# Design review: a minibinder against a Deinococcus FlgD Ig-like protein

The target was a FlgD Ig-like domain-containing protein from Deinococcus, and the sequence used may represent a single domain. Its site comprised a strand near the C-terminus, the adjoining sheet surface and a stretch near the N-terminus.

Target sequence: MRRAALLFPLLLSGAPSHAPVQLFLPGALTATQPRVTLRVKGLETPGRSLTTGLCQVRYTVFDRQGRALIGYPNRSTLCAEVGLGMNTVRGTWGAFTLDLSPVRAAKLPAGTYLMTAHIQAQDWGNRLTLVSNTAALRVP

Starting binder, 79 residues: SPDEEAAALHVLINAEVKKALPGIPFALSLIVNEDSGKIYVNLVLDDPKVEVSDERIQAIQEKLKEKFDEDITMQKVPN

Here is the predicted structure of the unmutated complex.
């Protein structure tokens, strides 16, 4: 076992040495889709549980130049106070559903945009921000 | 917010990795430990037959650390 922090695992405040999960969006999306599945792949052995919430599973839409145009949920969004778990066990898959109706409501000009999903999660006081791959989002 | 900042950083990092791996399709994700400041960059190659050496990954990692002044670790993740 590689233990660069062998004698200090307890001193690492429980922080992972590697990423606990990988987030995946489909590489190509259209804004006419009502929802998109954000897939979560566990990468740890042994695993643990990460906690997030409904308002903490979010996405951002960018223009082709990388300027953020839409973030959802936002500060005005009402979310039920529900804890959500992610299993980090290697080989485990989870999923979240992302509502794209705010993208359609924004009435963006037709074209290709960029979208990333991101989750604020925690594990026993370790706060993590998880960011997916960037998807191409077509607005017809 | 920290997650919006991480999403914006991901866009910039993705652009740099695209320059460093020209012609190689990939997906890139980011994990930020908000308490330690450590950043993990996960590379998933679209084609599992394509090889990107550990030495090349290390070189990209060092460029990212220098350009963004962040504690970045880059790794390959199986598709």
């Amino acid at each position: 076992m590689r233990r660069a922090a062998l004698l200090f695992p307890l001193l690492l405040s429980g922080a992972p040495s590697h990423a606990p999960v990988q987030l995946f969006l489909p590489g190509a999306l259209t804004a006419t889709q009502p929802r998109v599945t954000l897939r979560v792949k566990g990468l740890e052995t042994p695993g643990r549980s990460l906690t997030t919430g409904l308002c903490q599973v979010r996405y951002t839409v960018f223009d082709r130049q990388g300027r953020a145009l839409i973030g959802y949920p936002n500060r005005s969004t009402l979310c039920a106070e529900v804890g959500l778990g992610m299993n980090t066990v290697r080989g485990t898959w989870g999923a979240f559903t992302l509502d794209l109706s705010p993208v359609r409501a924004a009435k963006l000009p037709a074209g290709t945009y960029l979208m990333t999903a991101h989750i604020q999660a925690q594990d026993w006081g370790n706060r993590l921000t998880l960011v997916s791959n960037t998807a191409a989002l077509r607005v017809p | 917010s920290p997650d919006e900042e991480a999403a914006a950083l991901h866009v910039l990092i993705n652009a740099e990795v695209k320059k460093a791996l020209p012609g190689i399709p990939f997906a890139l994700s980011l994990i930020v430990n908000e308490d330690s400041g450590k950043i993990y960059v996960n590379l998933v190659l679209d084609d599992p037959k394509v090889e990107v050496s550990d030495e090349r990954i290390q070189a990209i990692q060092e460029k990212l650390k220098e350009k963004f002044d962040e504690d970045i670790t880059m790794q390959k993740v199986p598709n």

In the starting model, the binder's first strand and the following loop paired with the target backbone from Arg127 to Val131. Its first helix lay across target Arg58, Phe62 and His118. Each mutant was made from the running best and compared with it, and mutations always refer to the binder. All structures and effects came from computational prediction, and none was confirmed by experiment.

## The first helix and the paired strand

The first mutant, Ala6→Trp with Leu28→His and Asn79→Trp, was predicted to be deleterious. Binder Trp79 gained packing against target Phe24 and Lys41, and Trp6 still met target Thr129. However, binder His10 lost its contacts with target Asn133 and Thr134, which may have outweighed the gains.

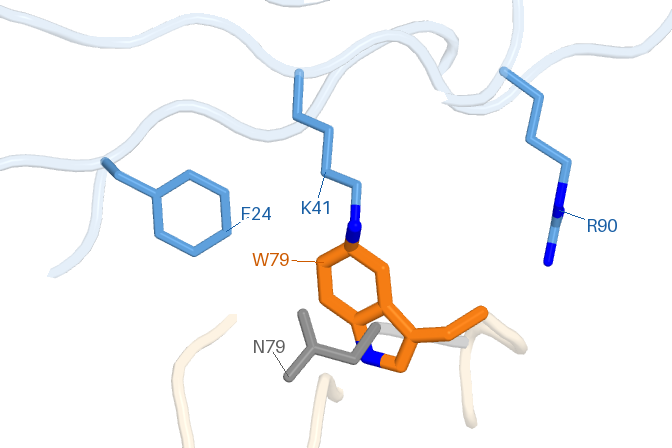
Asn79→Trp is shown near target Phe24 and Lys41, with the old binder laid onto the new pose, the old side chain gray, the new one orange and target residues blue. In every panel, a dashed line is a polar contact in that particular model; the description keeps to bonds found in a majority of the models.

Predicted affinity fell sharply with Asp3→Thr and Ala8→Leu. Threonine could hydrogen-bond to target Arg58 but lacked the charge for aspartate's salt bridge, and binder Glu4 lost its bridge to the same arginine. Binder Leu8 found no stable contact in return.

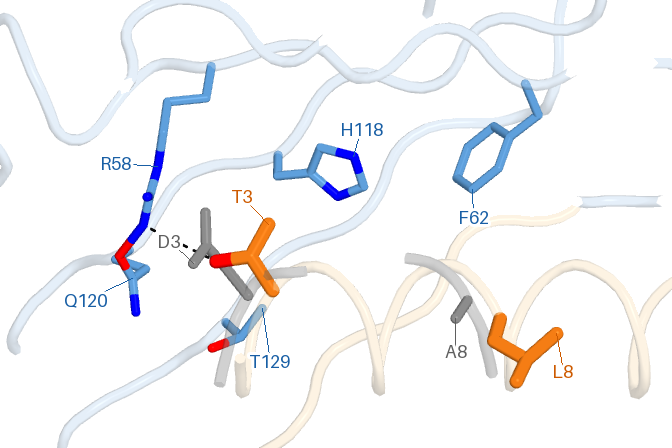
Asp3→Thr and Ala8→Leu are shown with target Arg58, Phe62 and His118.

Ala6→Glu, Val32→Met and Asp35→Glu together were predicted to be strongly deleterious. The original residues had contacted target Thr129 and Arg127. The mutant could not be placed reliably on the target, so no particular contact could be blamed.

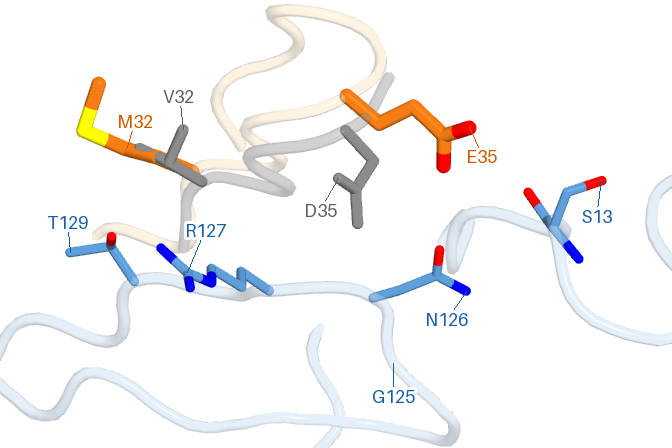
Asp35→Glu and Val32→Met appear with target Arg127 and Thr129.

Combining Val32→Ile with Glu34→Met greatly decreased predicted affinity. Both positions kept their backbone pairing, but methionine lacked glutamate's hydrogen bond to target Thr129, and binder Glu4 disengaged from target Arg58. Backbone pairing alone was apparently not enough.

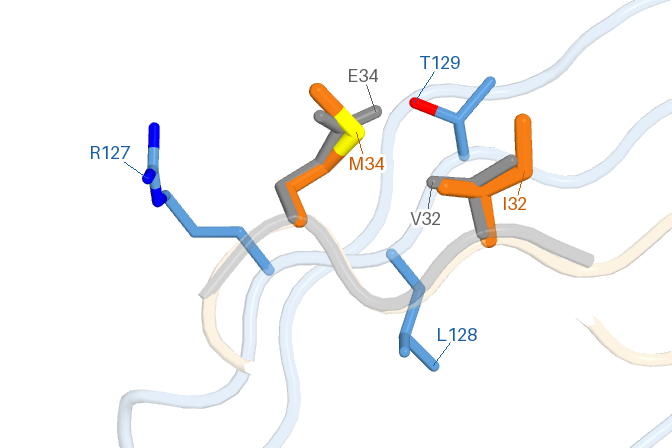
Glu34→Met and Val32→Ile are drawn beside target Arg127, Leu128 and Thr129.

A large predicted decrease also followed Ala7→Met, Leu30→Phe and Asn42→Glu. Binder Phe30 preserved the contacts with target Val131, and Glu42 reached target Ala19. In the helix, however, positions 3 and 7 both lost target His118, and Asp3 lost its salt bridge. Methionine may have been too long for the space alanine had occupied.

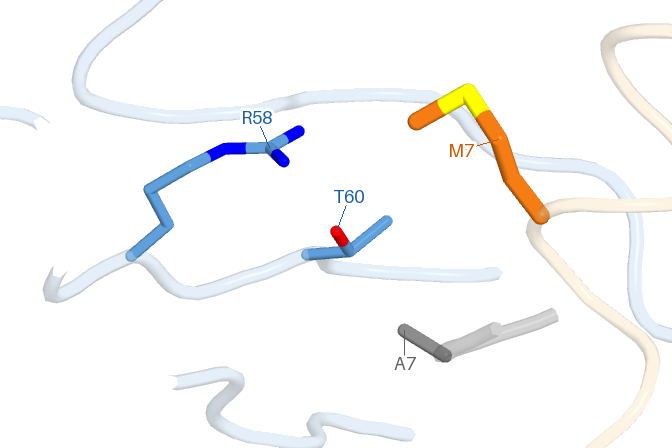
Ala7→Met is shown near target Arg58 and Thr60, with the old binder laid onto the new pose.

Asp3→Leu with Leu30→Lys was predicted to be highly deleterious. No dependable binding arrangement emerged. Removing an acid beside target Arg58 and putting a charge against hydrophobic target Val131 were both plausible causes.

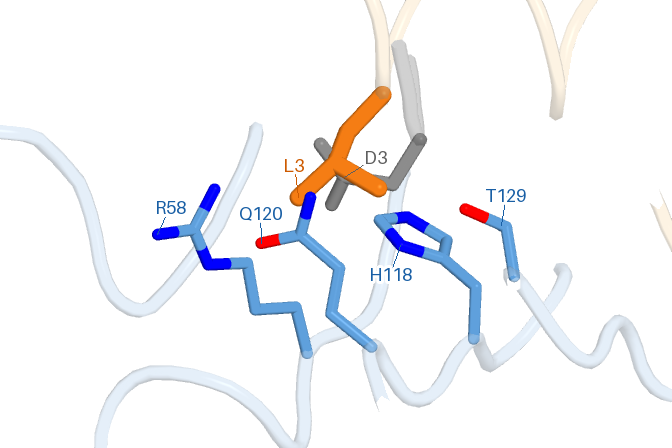
Asp3→Leu appears with target Arg58, His118 and Gln120.

## The loop after the first strand

Pro2→Gln and Asp35→Tyr decreased predicted affinity. Binder Asp35 had formed a salt bridge with target Arg127 and a hydrogen bond to its backbone, whereas tyrosine only grazed it. Binder Glu34 took up a bridge to that arginine, apparently without fully compensating. Position 2 had little contact in either form.

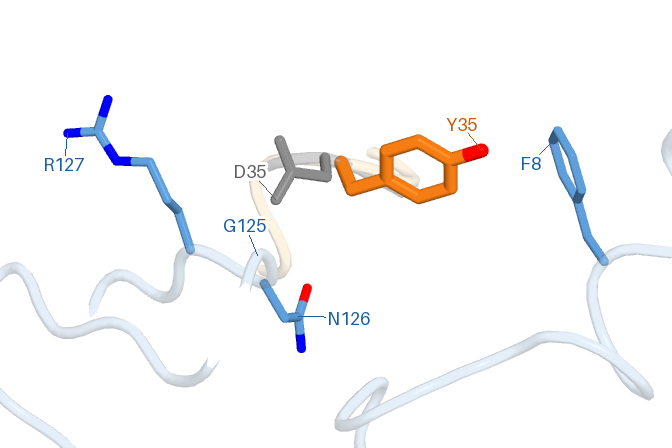
Asp35→Tyr is drawn with target Gly125, Asn126 and Arg127.

The mutant carrying Glu34→Asp and Val44→Trp was predicted to be neutral and was not kept. The shorter acid preserved both the backbone pairing with target Arg127 and the hydrogen bond to target Thr129. Tryptophan, on the binder's second strand, added contact with target Phe24, but the pair brought no net benefit.

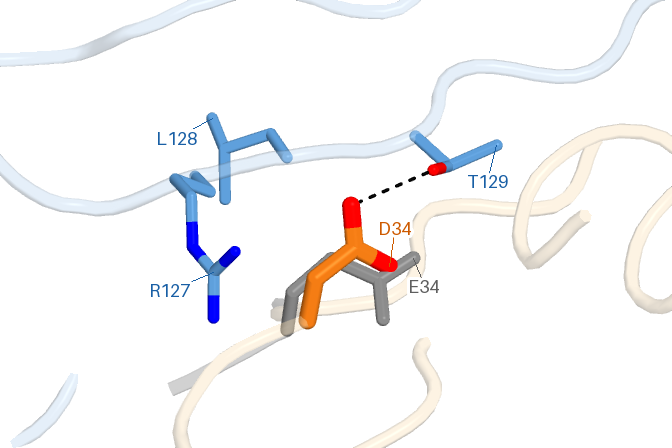
Glu34→Asp is shown beside target Arg127, Leu128 and Thr129.

With Ala6→Gly and Glu34→Tyr, predicted affinity dropped steeply. Both original residues had touched target Thr129, and the new complex was too uncertain to interpret. Glycine may have loosened the helix, and tyrosine may have fitted poorly in place of the acid.

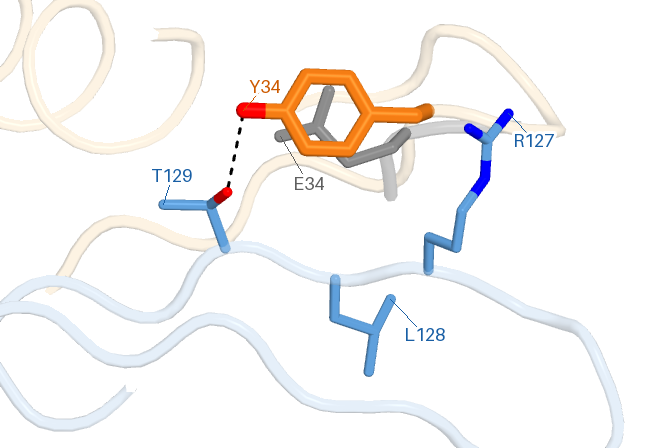
Glu34→Tyr appears alongside target Arg127, Leu128 and Thr129.

## The helix tip and the start of the first strand

Asp3→Glu with Ala27→Lys was predicted to be beneficial, and this mutant became the running best. Binder Lys27 rested against target Asn133, which alanine had scarcely reached. Glu3 kept the salt bridge to target Arg58, although the helix lost its contacts with target His118 and the bridge from binder Glu4. Lysine was thus a plausible source of the gain, but it was not tested alone.

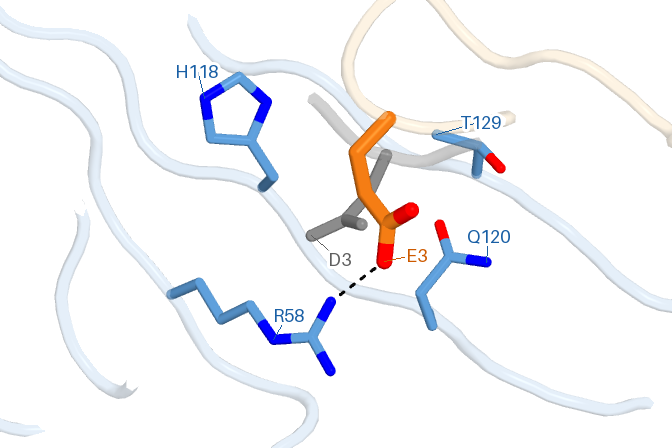
Asp3→Glu is shown with target Arg58, His118 and Gln120.

On that background, Leu28→Arg and Ser29→Phe caused a large decrease in predicted affinity. Binder position 28 stayed peripheral. Phenylalanine spread over target Gln22, Leu23 and Phe24 but gave up serine's hydrogen bond to Gln22, while binder Tyr40 lost contact with target His18 and Ala19. The ring may have disturbed the surrounding fit.

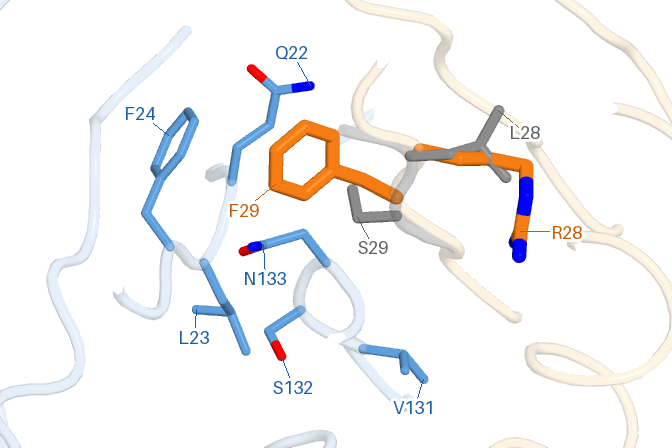
Ser29→Phe and Leu28→Arg are drawn with target Gln22, Phe24, Ser132 and Asn133.

Lys27→Arg, Leu28→Ser and Asn33→Gly were predicted to be strongly deleterious in combination. Arginine retained target Asn133 and added target Phe24, but glycine gave up asparagine's packing against target Leu128. That loss, or greater flexibility in the pairing strand, could explain the result.

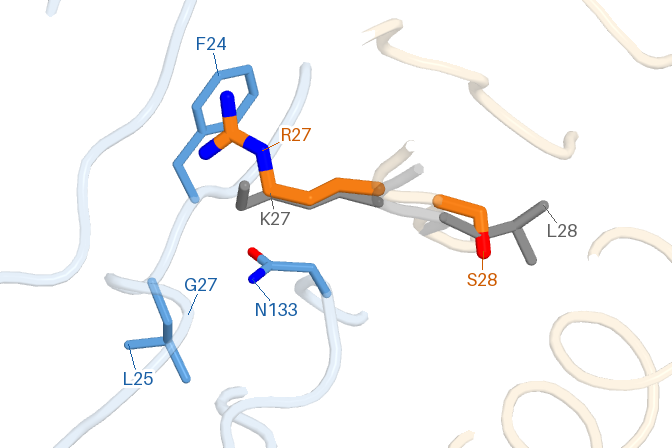
Lys27→Arg and Leu28→Ser appear near target Phe24 and Asn133.

Predicted affinity decreased with Glu3→Leu, Val32→Leu and Asp35→Asn. Binder Leu3 still touched target Arg58, Leu32 kept its backbone pairing, and Asn35 hydrogen-bonded to the target backbone. The salt bridges to target Arg58 and Arg127 were both gone, however, suggesting that charge mattered beyond contact alone.

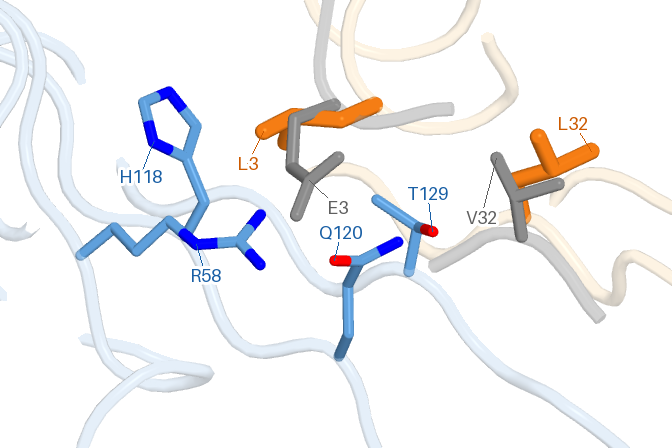
Glu3→Leu and Val32→Leu are shown with target Arg58, His118 and Thr129.

Ser29→Met plus Leu30→Val lowered predicted affinity substantially. Methionine exchanged the hydrogen bond to target Gln22 for broader packing. Valine maintained the backbone bond to target Val131 but lost leucine's packing against it, presumably because it was too short.

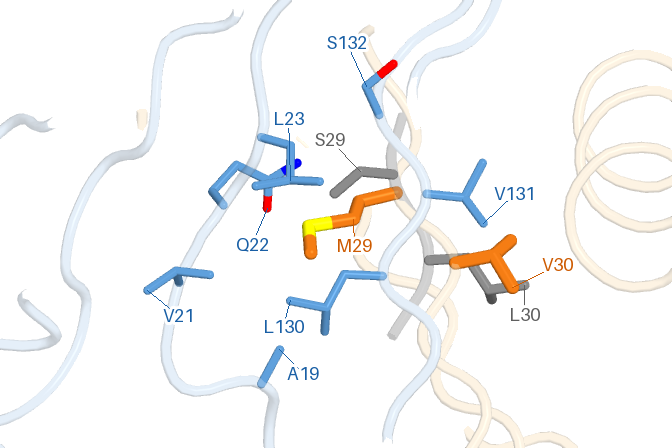
Ser29→Met and Leu30→Val are drawn with target Gln22, Leu130 and Val131.

## The flanks of the paired strand

The pair Asp35→Tyr and Asn79→Asp was predicted to be severely deleterious. Binder position 79 kept its backbone hydrogen bond to target Lys41, while tyrosine again gave up aspartate's interactions with target Arg127. The recurrence pointed toward position 35, although neither tyrosine mutant isolated it.

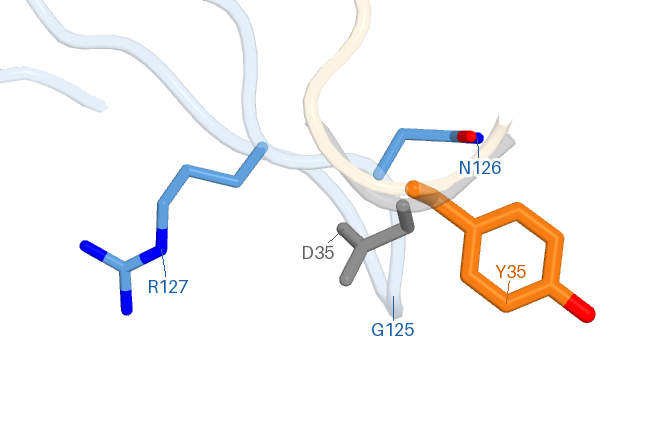
Asp35→Tyr is shown beside target Gly125, Asn126 and Arg127.

Ala6→Phe, Leu30→Met and Asn42→Phe greatly reduced predicted affinity. Binder positions 6 and 30 kept their partners. On the second strand, Phe42 traded a hydrogen bond to target Gln22 for contact with target Ala19, and neighboring Tyr40 lost target Pro16 and Ser17, possibly through crowding.

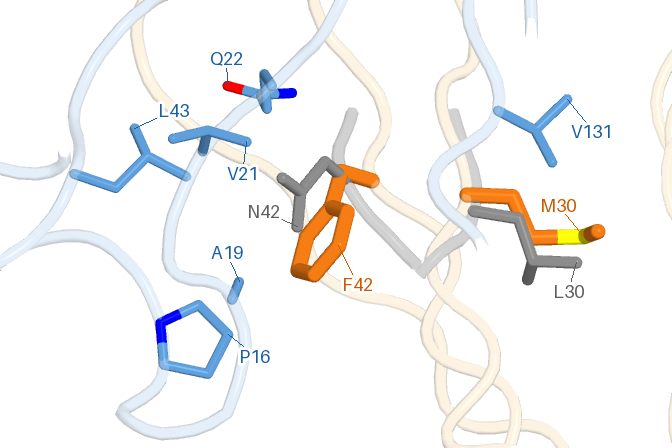
Asn42→Phe and Leu30→Met appear with target Ala19, Gln22 and Val131.

For His10→Phe with Asn42→Glu, the predicted effect was strongly deleterious. Phenylalanine still lay against target Val131 but could not reproduce histidine's hydrogen bond to the backbone of target Ser132. Binder position 42 switched its hydrogen bond from target Gln22 to the backbone of target Ala19. Either change could have been costly.

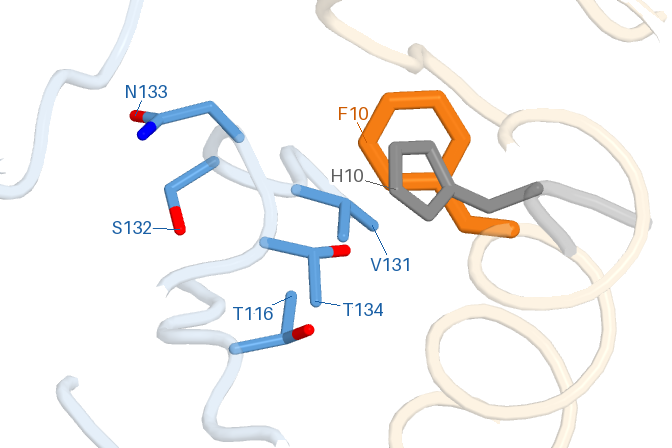
His10→Phe is drawn with target Val131, Ser132 and Asn133.

## The strand face toward the target's N-terminal stretch

Ser29→Met, Ile31→Glu and Tyr40→Leu left predicted affinity about unchanged, and the running best stood. Binder Glu31 formed a salt bridge with target Arg48 and a hydrogen bond to target His18, while Met29 met target Phe24 and Leu40 met target Pro20. These gains may have balanced the lost hydrogen bonds to target Gln22 and Pro16.

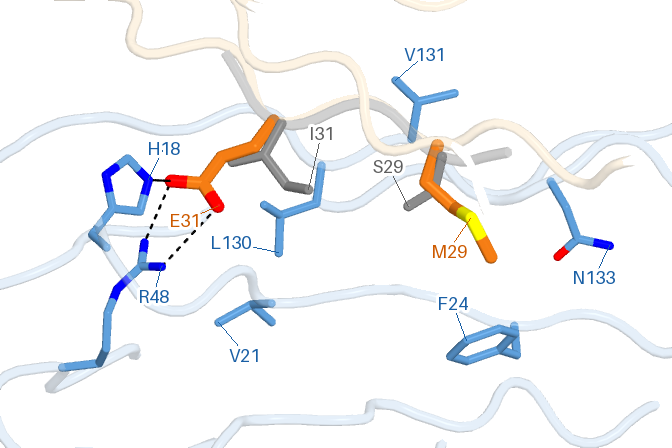
Ser29→Met and Ile31→Glu are shown with target His18, Phe24, Arg48 and Leu130.

Predicted affinity increased with Glu3→Asp, Ser29→Thr and Ile31→Leu, and all three were kept. Threonine preserved the hydrogen bond to target Gln22. Leucine retained target Ala19 and Leu130 and extended across this hydrophobic patch to target Pro20 and Leu128. The helix, with Asp3 restored, regained target His118 and the bridge from binder Glu4 to target Arg58. The individual contributions could not be separated.

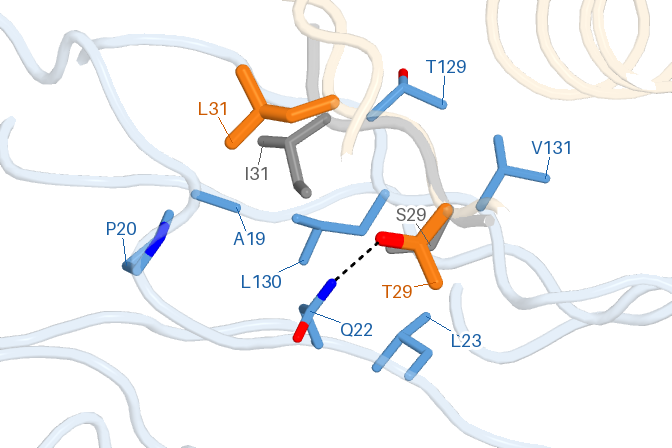
Ile31→Leu and Ser29→Thr appear with target Ala19, Pro20, Gln22 and Leu130.

## The whole interface

That mutant was the best design overall, with a confidently modelled interface and a large predicted improvement over the start. Its net mutations were Ala27→Lys, Ser29→Thr and Ile31→Leu.

Final binder: SPDEEAAALHVLINAEVKKALPGIPFKLTLLVNEDSGKIYVNLVLDDPKVEVSDERIQAIQEKLKEKFDEDITMQKVPN

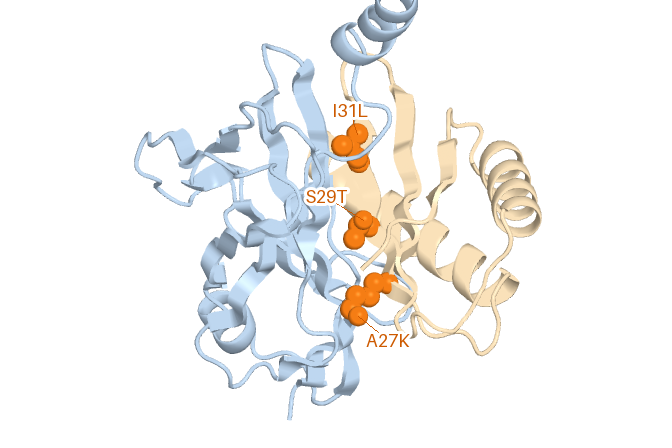
The final complex is shown with the target pale blue, the binder pale orange and the side chains that differ from the start as orange spheres.

The predictions favored a binder that paired its backbone at positions 30, 32 and 34 with target Val131, Thr129 and Arg127, and offered acids to the site's arginines: Asp3 and Glu4 to target Arg58, and Asp35 to target Arg127. Either acid at binder position 34 kept the hydrogen bond to target Thr129.

Along the binder strand, the favored combination was Lys27 reaching target Phe24 and Asn133, a small hydroxyl side chain at 29 for target Gln22, and leucines at 30 and 31 for hydrophobic packing. In the helix, it was small alanines at 6 and 7, with His10 supplying both packing and a hydrogen bond.

Because mutations always came in groups, the cautions remained inferences. Every mutant that replaced binder Ala6, Leu28, Leu30, Val32 or Asp35 lost predicted affinity, as did every one lacking an acid at 3 or 34. No mutant that introduced an aromatic residue improved on the running best. The predictions favored modest adjustments to strand packing, and disfavored trading salt bridges or hydrogen bonds for bulk.